# Fitting a nanobody to PqqD

How can one binder satisfy a surface that mixes backbone hydrogen-bonding groups, greasy side chains and charges of both signs? That is the problem posed by this site on bacterial coenzyme PQQ synthesis protein D (PqqD), where a strand lies beside helices.

Target sequence: MKNKTKTRKLSANYMDIVFIKNADIQWRVKENGIVEVDMVNKGFFNSIAQKFFHRPRVSHIALDKYGTTLWLALDGTATVNDVLEKMKEAFPEEQDKMLNRVVQFLTTLESWKFISR

Starting nanobody (VHH): QVQLVESGGGLVQAGGSLKVSCAASGRTISTYTMAWFRQAPGKEREFVSGIVSDGLTLYADSVKGRFTISRDNTKNTVSLQMDSLKPEDTAVYYCAARPGNIIGFFFPEDFSYWGQGTQVTVSS

Numbering runs sequentially along each chain, without an antibody scheme. All structures and outcomes here are computed, and none is confirmed by experiment. Each mutant is made from, and compared with, the best design so far, called the reference.

## D54S and F107Y

Is this pair of edits an upgrade? Yes, a predicted upgrade, and the mutant becomes the reference.

In CDR2, D54 hydrogen-bonds to target S59, whereas serine only grazes the target. In CDR3, tyrosine 107 keeps phenylalanine's packing against target Y66 and E94, though not R101. Shedding a charge or adding a hydroxyl near polar residues may help, but the effects cannot be separated.

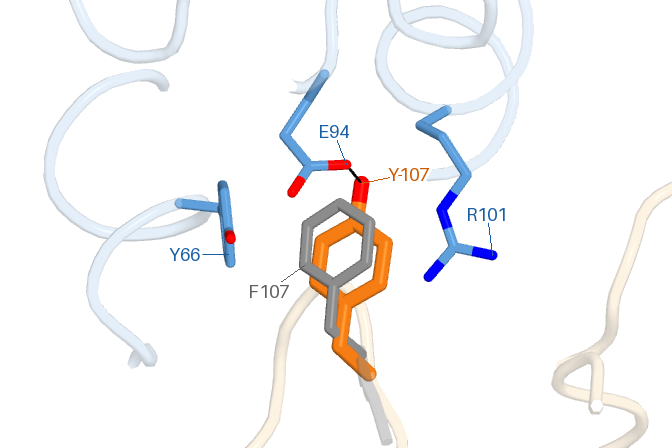
F107Y beside target Y66, E94 and R101, with the old side chain gray, the new one orange and target residues blue. Dashes in these pictures mark polar contacts in a single prediction; a bond that most other predictions lack is treated as absent in the text.

## V52I, L58S and P99R

Do these edits push affinity up or down? Up, by prediction, and all three are carried forward.

In CDR2, isoleucine 52 reaches target I61, where valine has no lasting contact. Serine 58 preserves leucine's contact with target T108 and adds a hydrogen bond to it. CDR3 position 99 has no stable target partner before or after. The new CDR2 contacts plausibly contribute, although neither is tested alone.

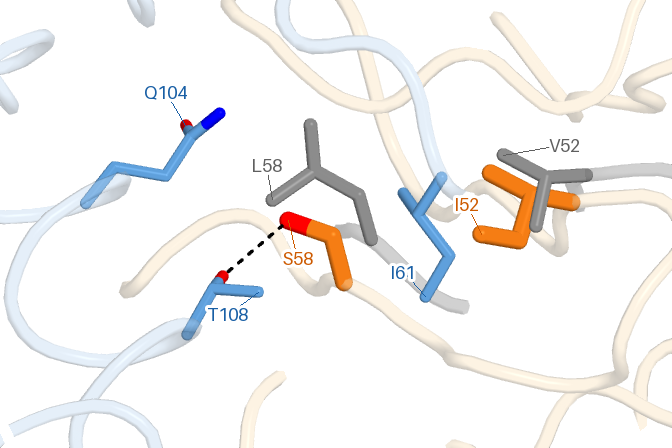
L58S and V52I with target I61, Q104 and T108.

## L56D, S58Y and Y107W

How do these edits alter recognition of the target? Predicted recognition worsens sharply.

In CDR2, L56 lies against target W112 and F114, but aspartate retains only W112. Tyrosine 58 trades the hydrogen bond to target T108 for packing on W112. Tryptophan 107 keeps its neighbours but loses the reference's hydrogen bond to target E94. Both the lost bonds and a charge beside aromatic rings could be costly.

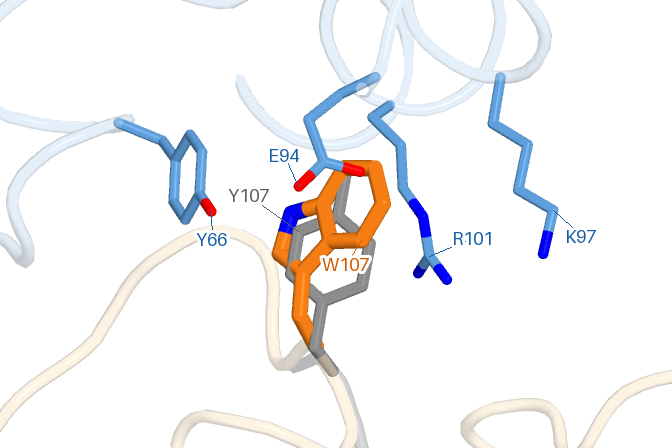
Y107W with target Y66, E94, K97 and R101.

## N101R

Is N101R an upgrade? No, a large predicted downgrade.

In CDR3, N101 pairs its backbone with that of target A62, while its side chain hydrogen-bonds to the backbone of target H60. Arginine keeps only the pairing, suggesting that the short amide suits this strand.

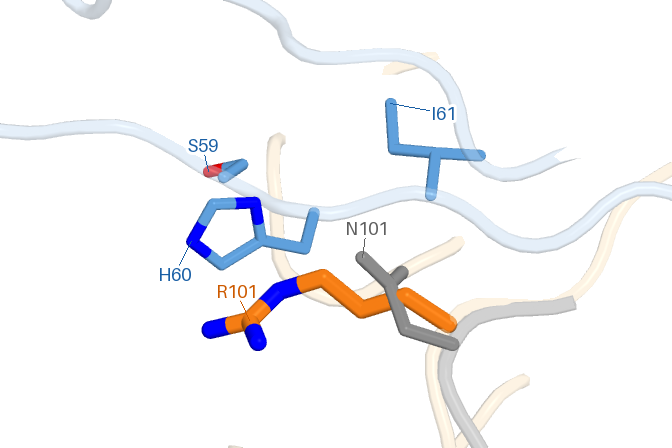
N101R with target S59, H60 and I61.

## I102M

Which way does I102M move affinity? Far down, according to the prediction.

Both side chains at this CDR3 position rest on target A62 and D64, so local contacts do not explain the drop. Elsewhere, binder S58 loses its hold on target T108. Possibly beta-branched isoleucine steadies the loop better than flexible methionine.

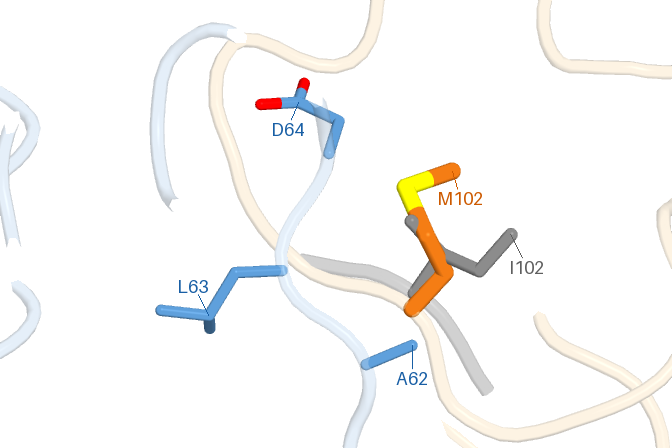
I102M with target A62, L63 and D64.

## N101L

What does N101L do to recognition? Modelled recognition becomes much worse.

Leucine preserves backbone pairing with target A62, but its side chain cannot hydrogen-bond to target H60. Since it is close to asparagine in size and fares as poorly as arginine, the missing bond is a likelier cause than bulk.

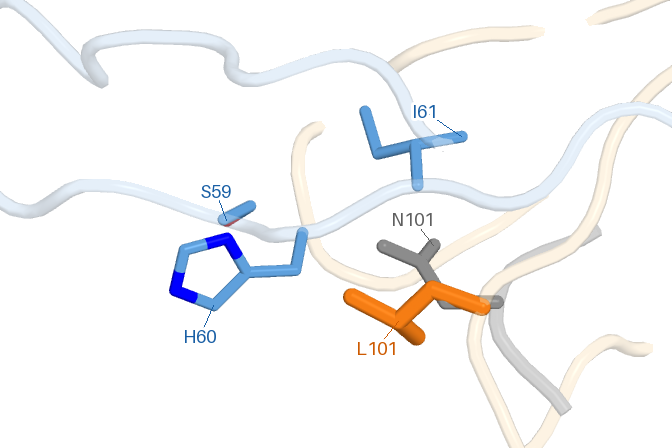
N101L with target S59, H60 and I61.

## I103L

Is I103L an upgrade? Yes, a computed upgrade, and this mutant is the new reference.

This CDR3 residue keeps its backbone bonds to target A62 and D64 and its packing against target F105 and T108, while exchanging target I61 for L63. Moving the branch point seems to fit the hydrophobic surface better, even though binder Y107 loses its hydrogen bond to target E94.

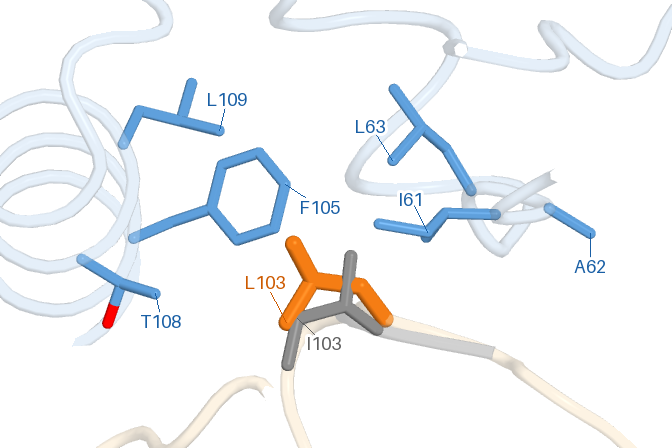
I103L with target I61, A62, L63, F105, T108 and L109.

## I102V

Does I102V push affinity up or down? Neither direction, it seems: predicted affinity is about the same, and the reference stays.

Isoleucine only brushes target A62 and D64, while valine rests against D64. The extra carbon appears dispensable, and valine's retained beta branch fits the idea that shape matters here.

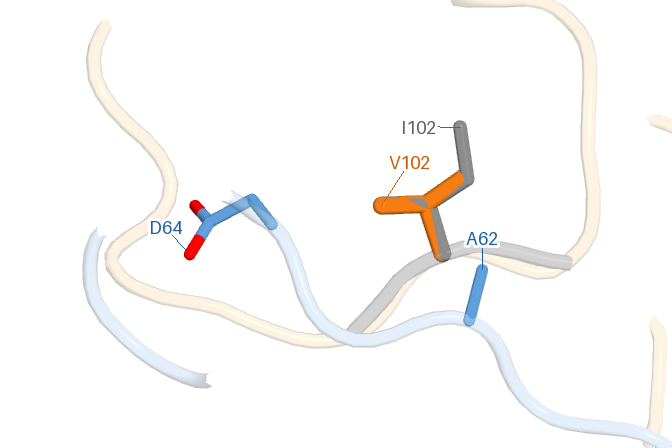
I102V with target A62 and D64.

## F105L and Y107P

How does this pair alter recognition? Predicted recognition is essentially unchanged, so neither edit is kept.

Binder F105, in CDR3, nestles among target Y66, L70, M87, R101, V102 and F105. Leucine loses L70, M87, V102 and the backbone hydrogen bond to R101, but gains target Q104. Proline 107 touches target D64 and Y66, where tyrosine covers Y66, E94 and R101. New packing of binder L56 and L103 against target I61 may offset the losses.

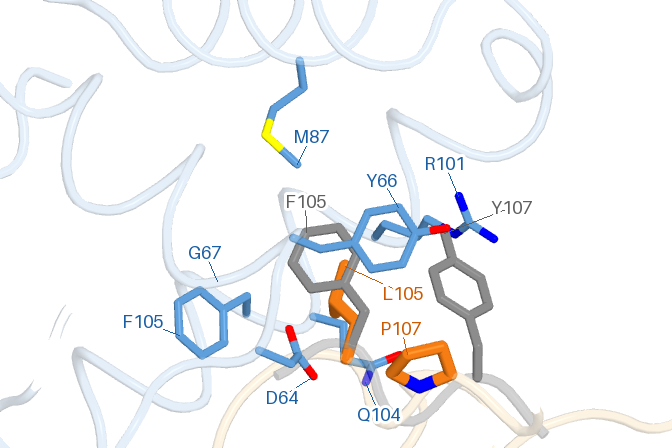
F105L and Y107P with target D64, Y66, M87, R101, Q104 and F105.

## L103R

Is L103R an upgrade? No, a steep predicted downgrade.

Leucine sits against target L63, F105 and T108, whereas the arginine mutant cannot be placed reliably on the target. A long, charged side chain probably does not suit this largely nonpolar spot.

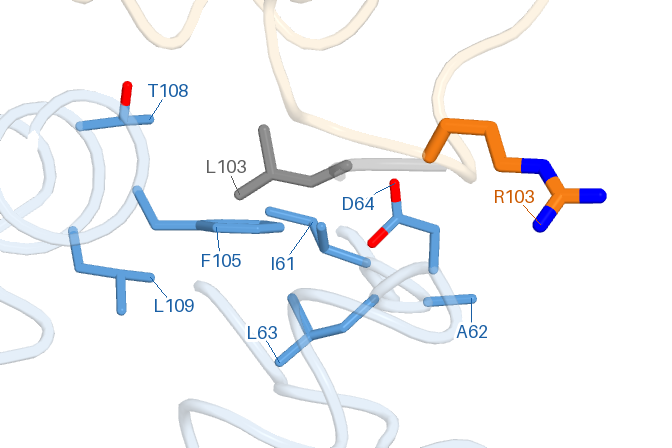
L103R with target I61, L63, D64, F105, T108 and L109.

## I102F, F105V and Y107Q

Would you expect these edits to raise or lower affinity? They lower predicted affinity greatly.

Phenylalanine 102 presses on target A62 and D64, which isoleucine only skims, and neighbouring binder N101 loses its bond to target H60. Valine 105 falls short of target L70, M87 and V102, while glutamine 107 holds none of tyrosine's contacts. Any of these changes could contribute.

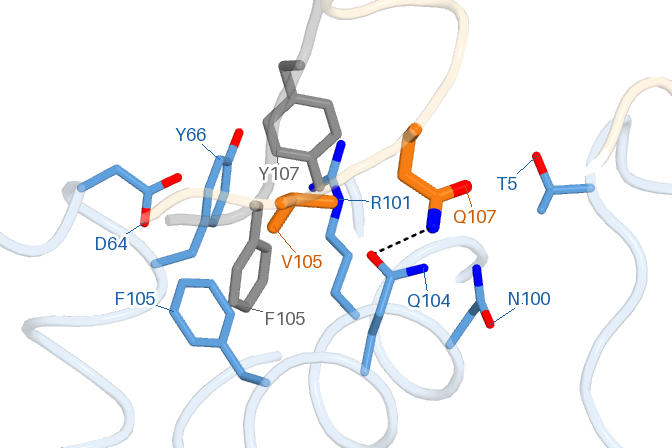
F105V and Y107Q with target D64, Y66, R101, Q104 and F105.

## L56Q, L103F and Y107L

How does recognition respond to these edits? It stays about level in the prediction, and the reference stands.

Phenylalanine 103 keeps leucine's contacts and adds target L109 and W112, suggesting room for a larger hydrophobe. Meanwhile, glutamine 56 loses target F114, and leucine 107 loses target E94. Gains and losses may cancel.

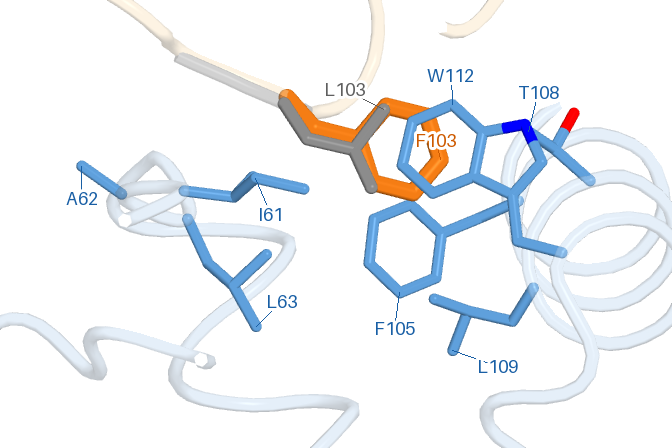
L103F with target L63, F105, T108, L109 and W112.

## F105E

Is F105E an upgrade? No, a severe computed downgrade.

The binder's ring normally contacts a cluster including target L70, M87 and V102. With glutamate, no dependable arrangement of the complex emerges. Burying a carboxylate there probably costs more than nearby target R101 could repay.

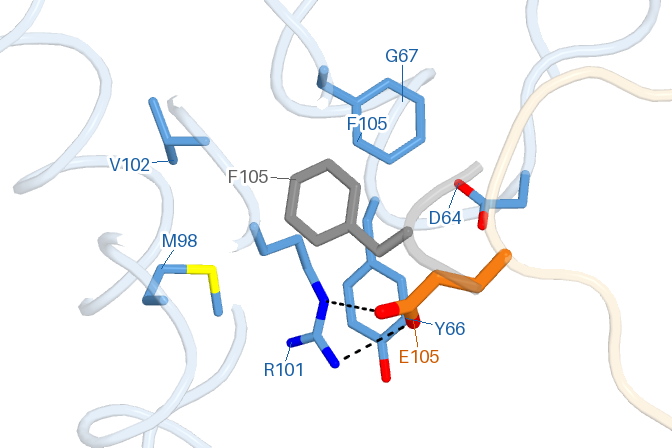
F105E with target D64, Y66, M98, R101, V102 and F105.

## S58E, N101V and Y107E

Do these edits send affinity up or down? Predicted affinity falls a long way.

Glutamate 58 gives up serine's bond to target T108. Valine 101 keeps backbone pairing but loses the bond to target H60, as arginine and leucine do. Glutamate 107 scarcely reaches target Y66 and R101, where tyrosine packs. The binder also shifts position, making blame hard to assign.

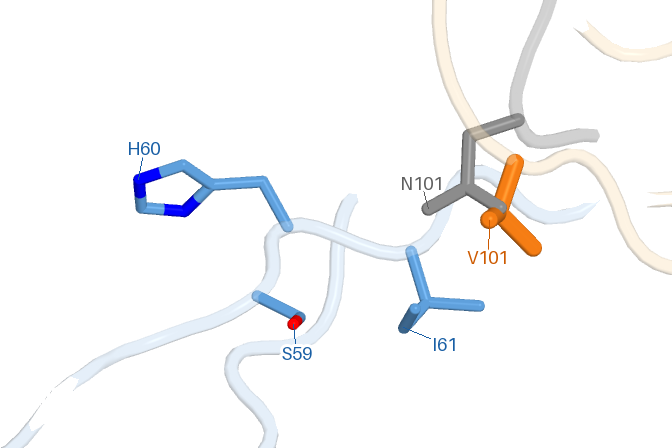
N101V with target S59, H60 and I61.

## S54E, L56M and D110H

How do these edits change recognition? Modelled recognition deteriorates greatly.

Unlike serine, glutamate 54 packs against target M39 and S59 and hydrogen-bonds to S59. Methionine 56 adds target I61 to leucine's contacts. In CDR3, histidine 110 removes a negative charge near target D64 and lightly touches target Y66. These changes look favorable, so the contacts leave the result unexplained.

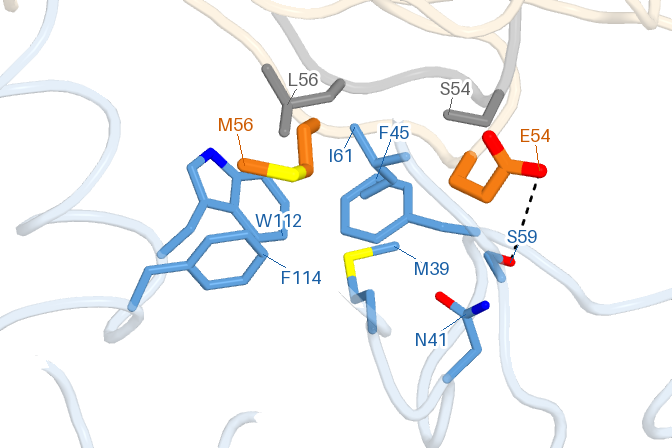
L56M and S54E with target M39, S59, I61, W112 and F114.

## L56Y, L103Q and D110S

Is this combination an upgrade? No, a major predicted downgrade.

In the reference, L56 meets target M39, W112 and F114, L103 meets target L63, F105 and T108, and D110 lies near target D64. The mutant's placement is too uncertain to assign contacts. Polar glutamine at 103 is a reasonable suspect, given L103R, but the other edits may share responsibility.

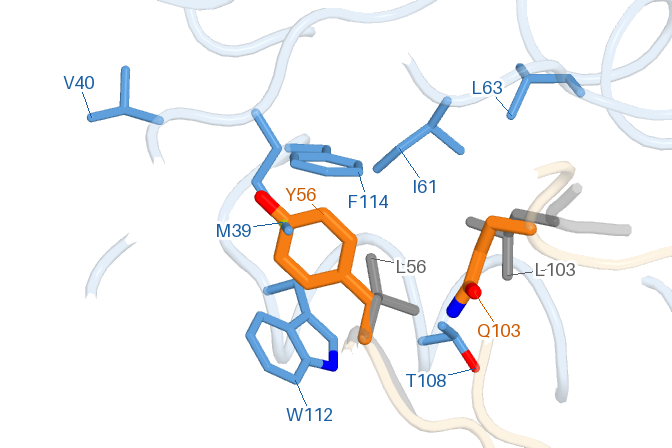
L103Q and L56Y, laid onto the earlier design's pose, with target M39, I61, L63, T108, W112 and F114.

## The resulting design

The best design overall is the I103L mutant, which also carries V52I, D54S, L58S, P99R and F107Y. It is predicted to be far better than the start, with a confidently modelled interface.

Its sequence: QVQLVESGGGLVQAGGSLKVSCAASGRTISTYTMAWFRQAPGKEREFVSGIISSGLTSYADSVKGRFTISRDNTKNTVSLQMDSLKPEDTAVYYCAARRGNILGFFYPEDFSYWGQGTQVTVSS

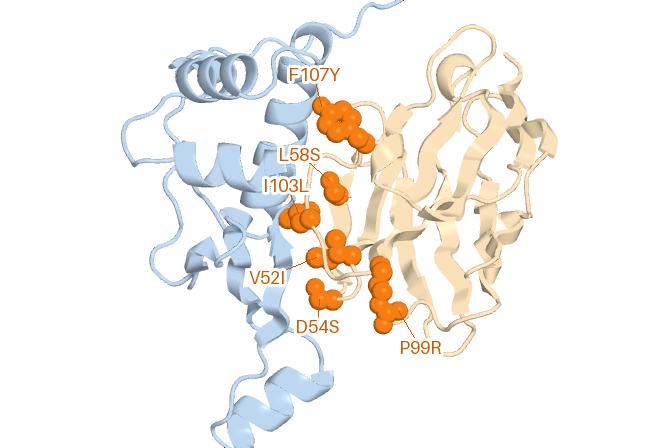
The whole final complex, with the target pale blue, the binder pale orange and side chains that differ from the start as orange spheres.

## What PqqD wants from a binder

The predictions favor a CDR3 that pairs its backbone with target A62 and D64 and sets hydrophobic side chains against the helices. On the binder, they favor asparagine at 101, apparently for its bond to target H60, and isoleucine or valine at 102. Leucine is preferred at 103 and phenylalanine serves well at 105, although F103 and L105 are each tolerated alongside other edits. Tyrosine suits 107 but appears replaceable in some combinations.

Around this core, the favored design uses hydrophobic I52 against target I61, L56 against target M39, W112 and F114, and small, polar S58 beside target T108. Its framework also takes part: E44 forms a salt bridge with target K97, while F47 and K64 touch target Q104 and T107, respectively.

The predictions disfavor arginine at 103, glutamate at 105, methionine at 102 and loss of the amide at 101. Every mutant that adds an acid to CDR2 also fares much worse, though always with other edits present. Extra contacts alone do not ensure better predicted binding.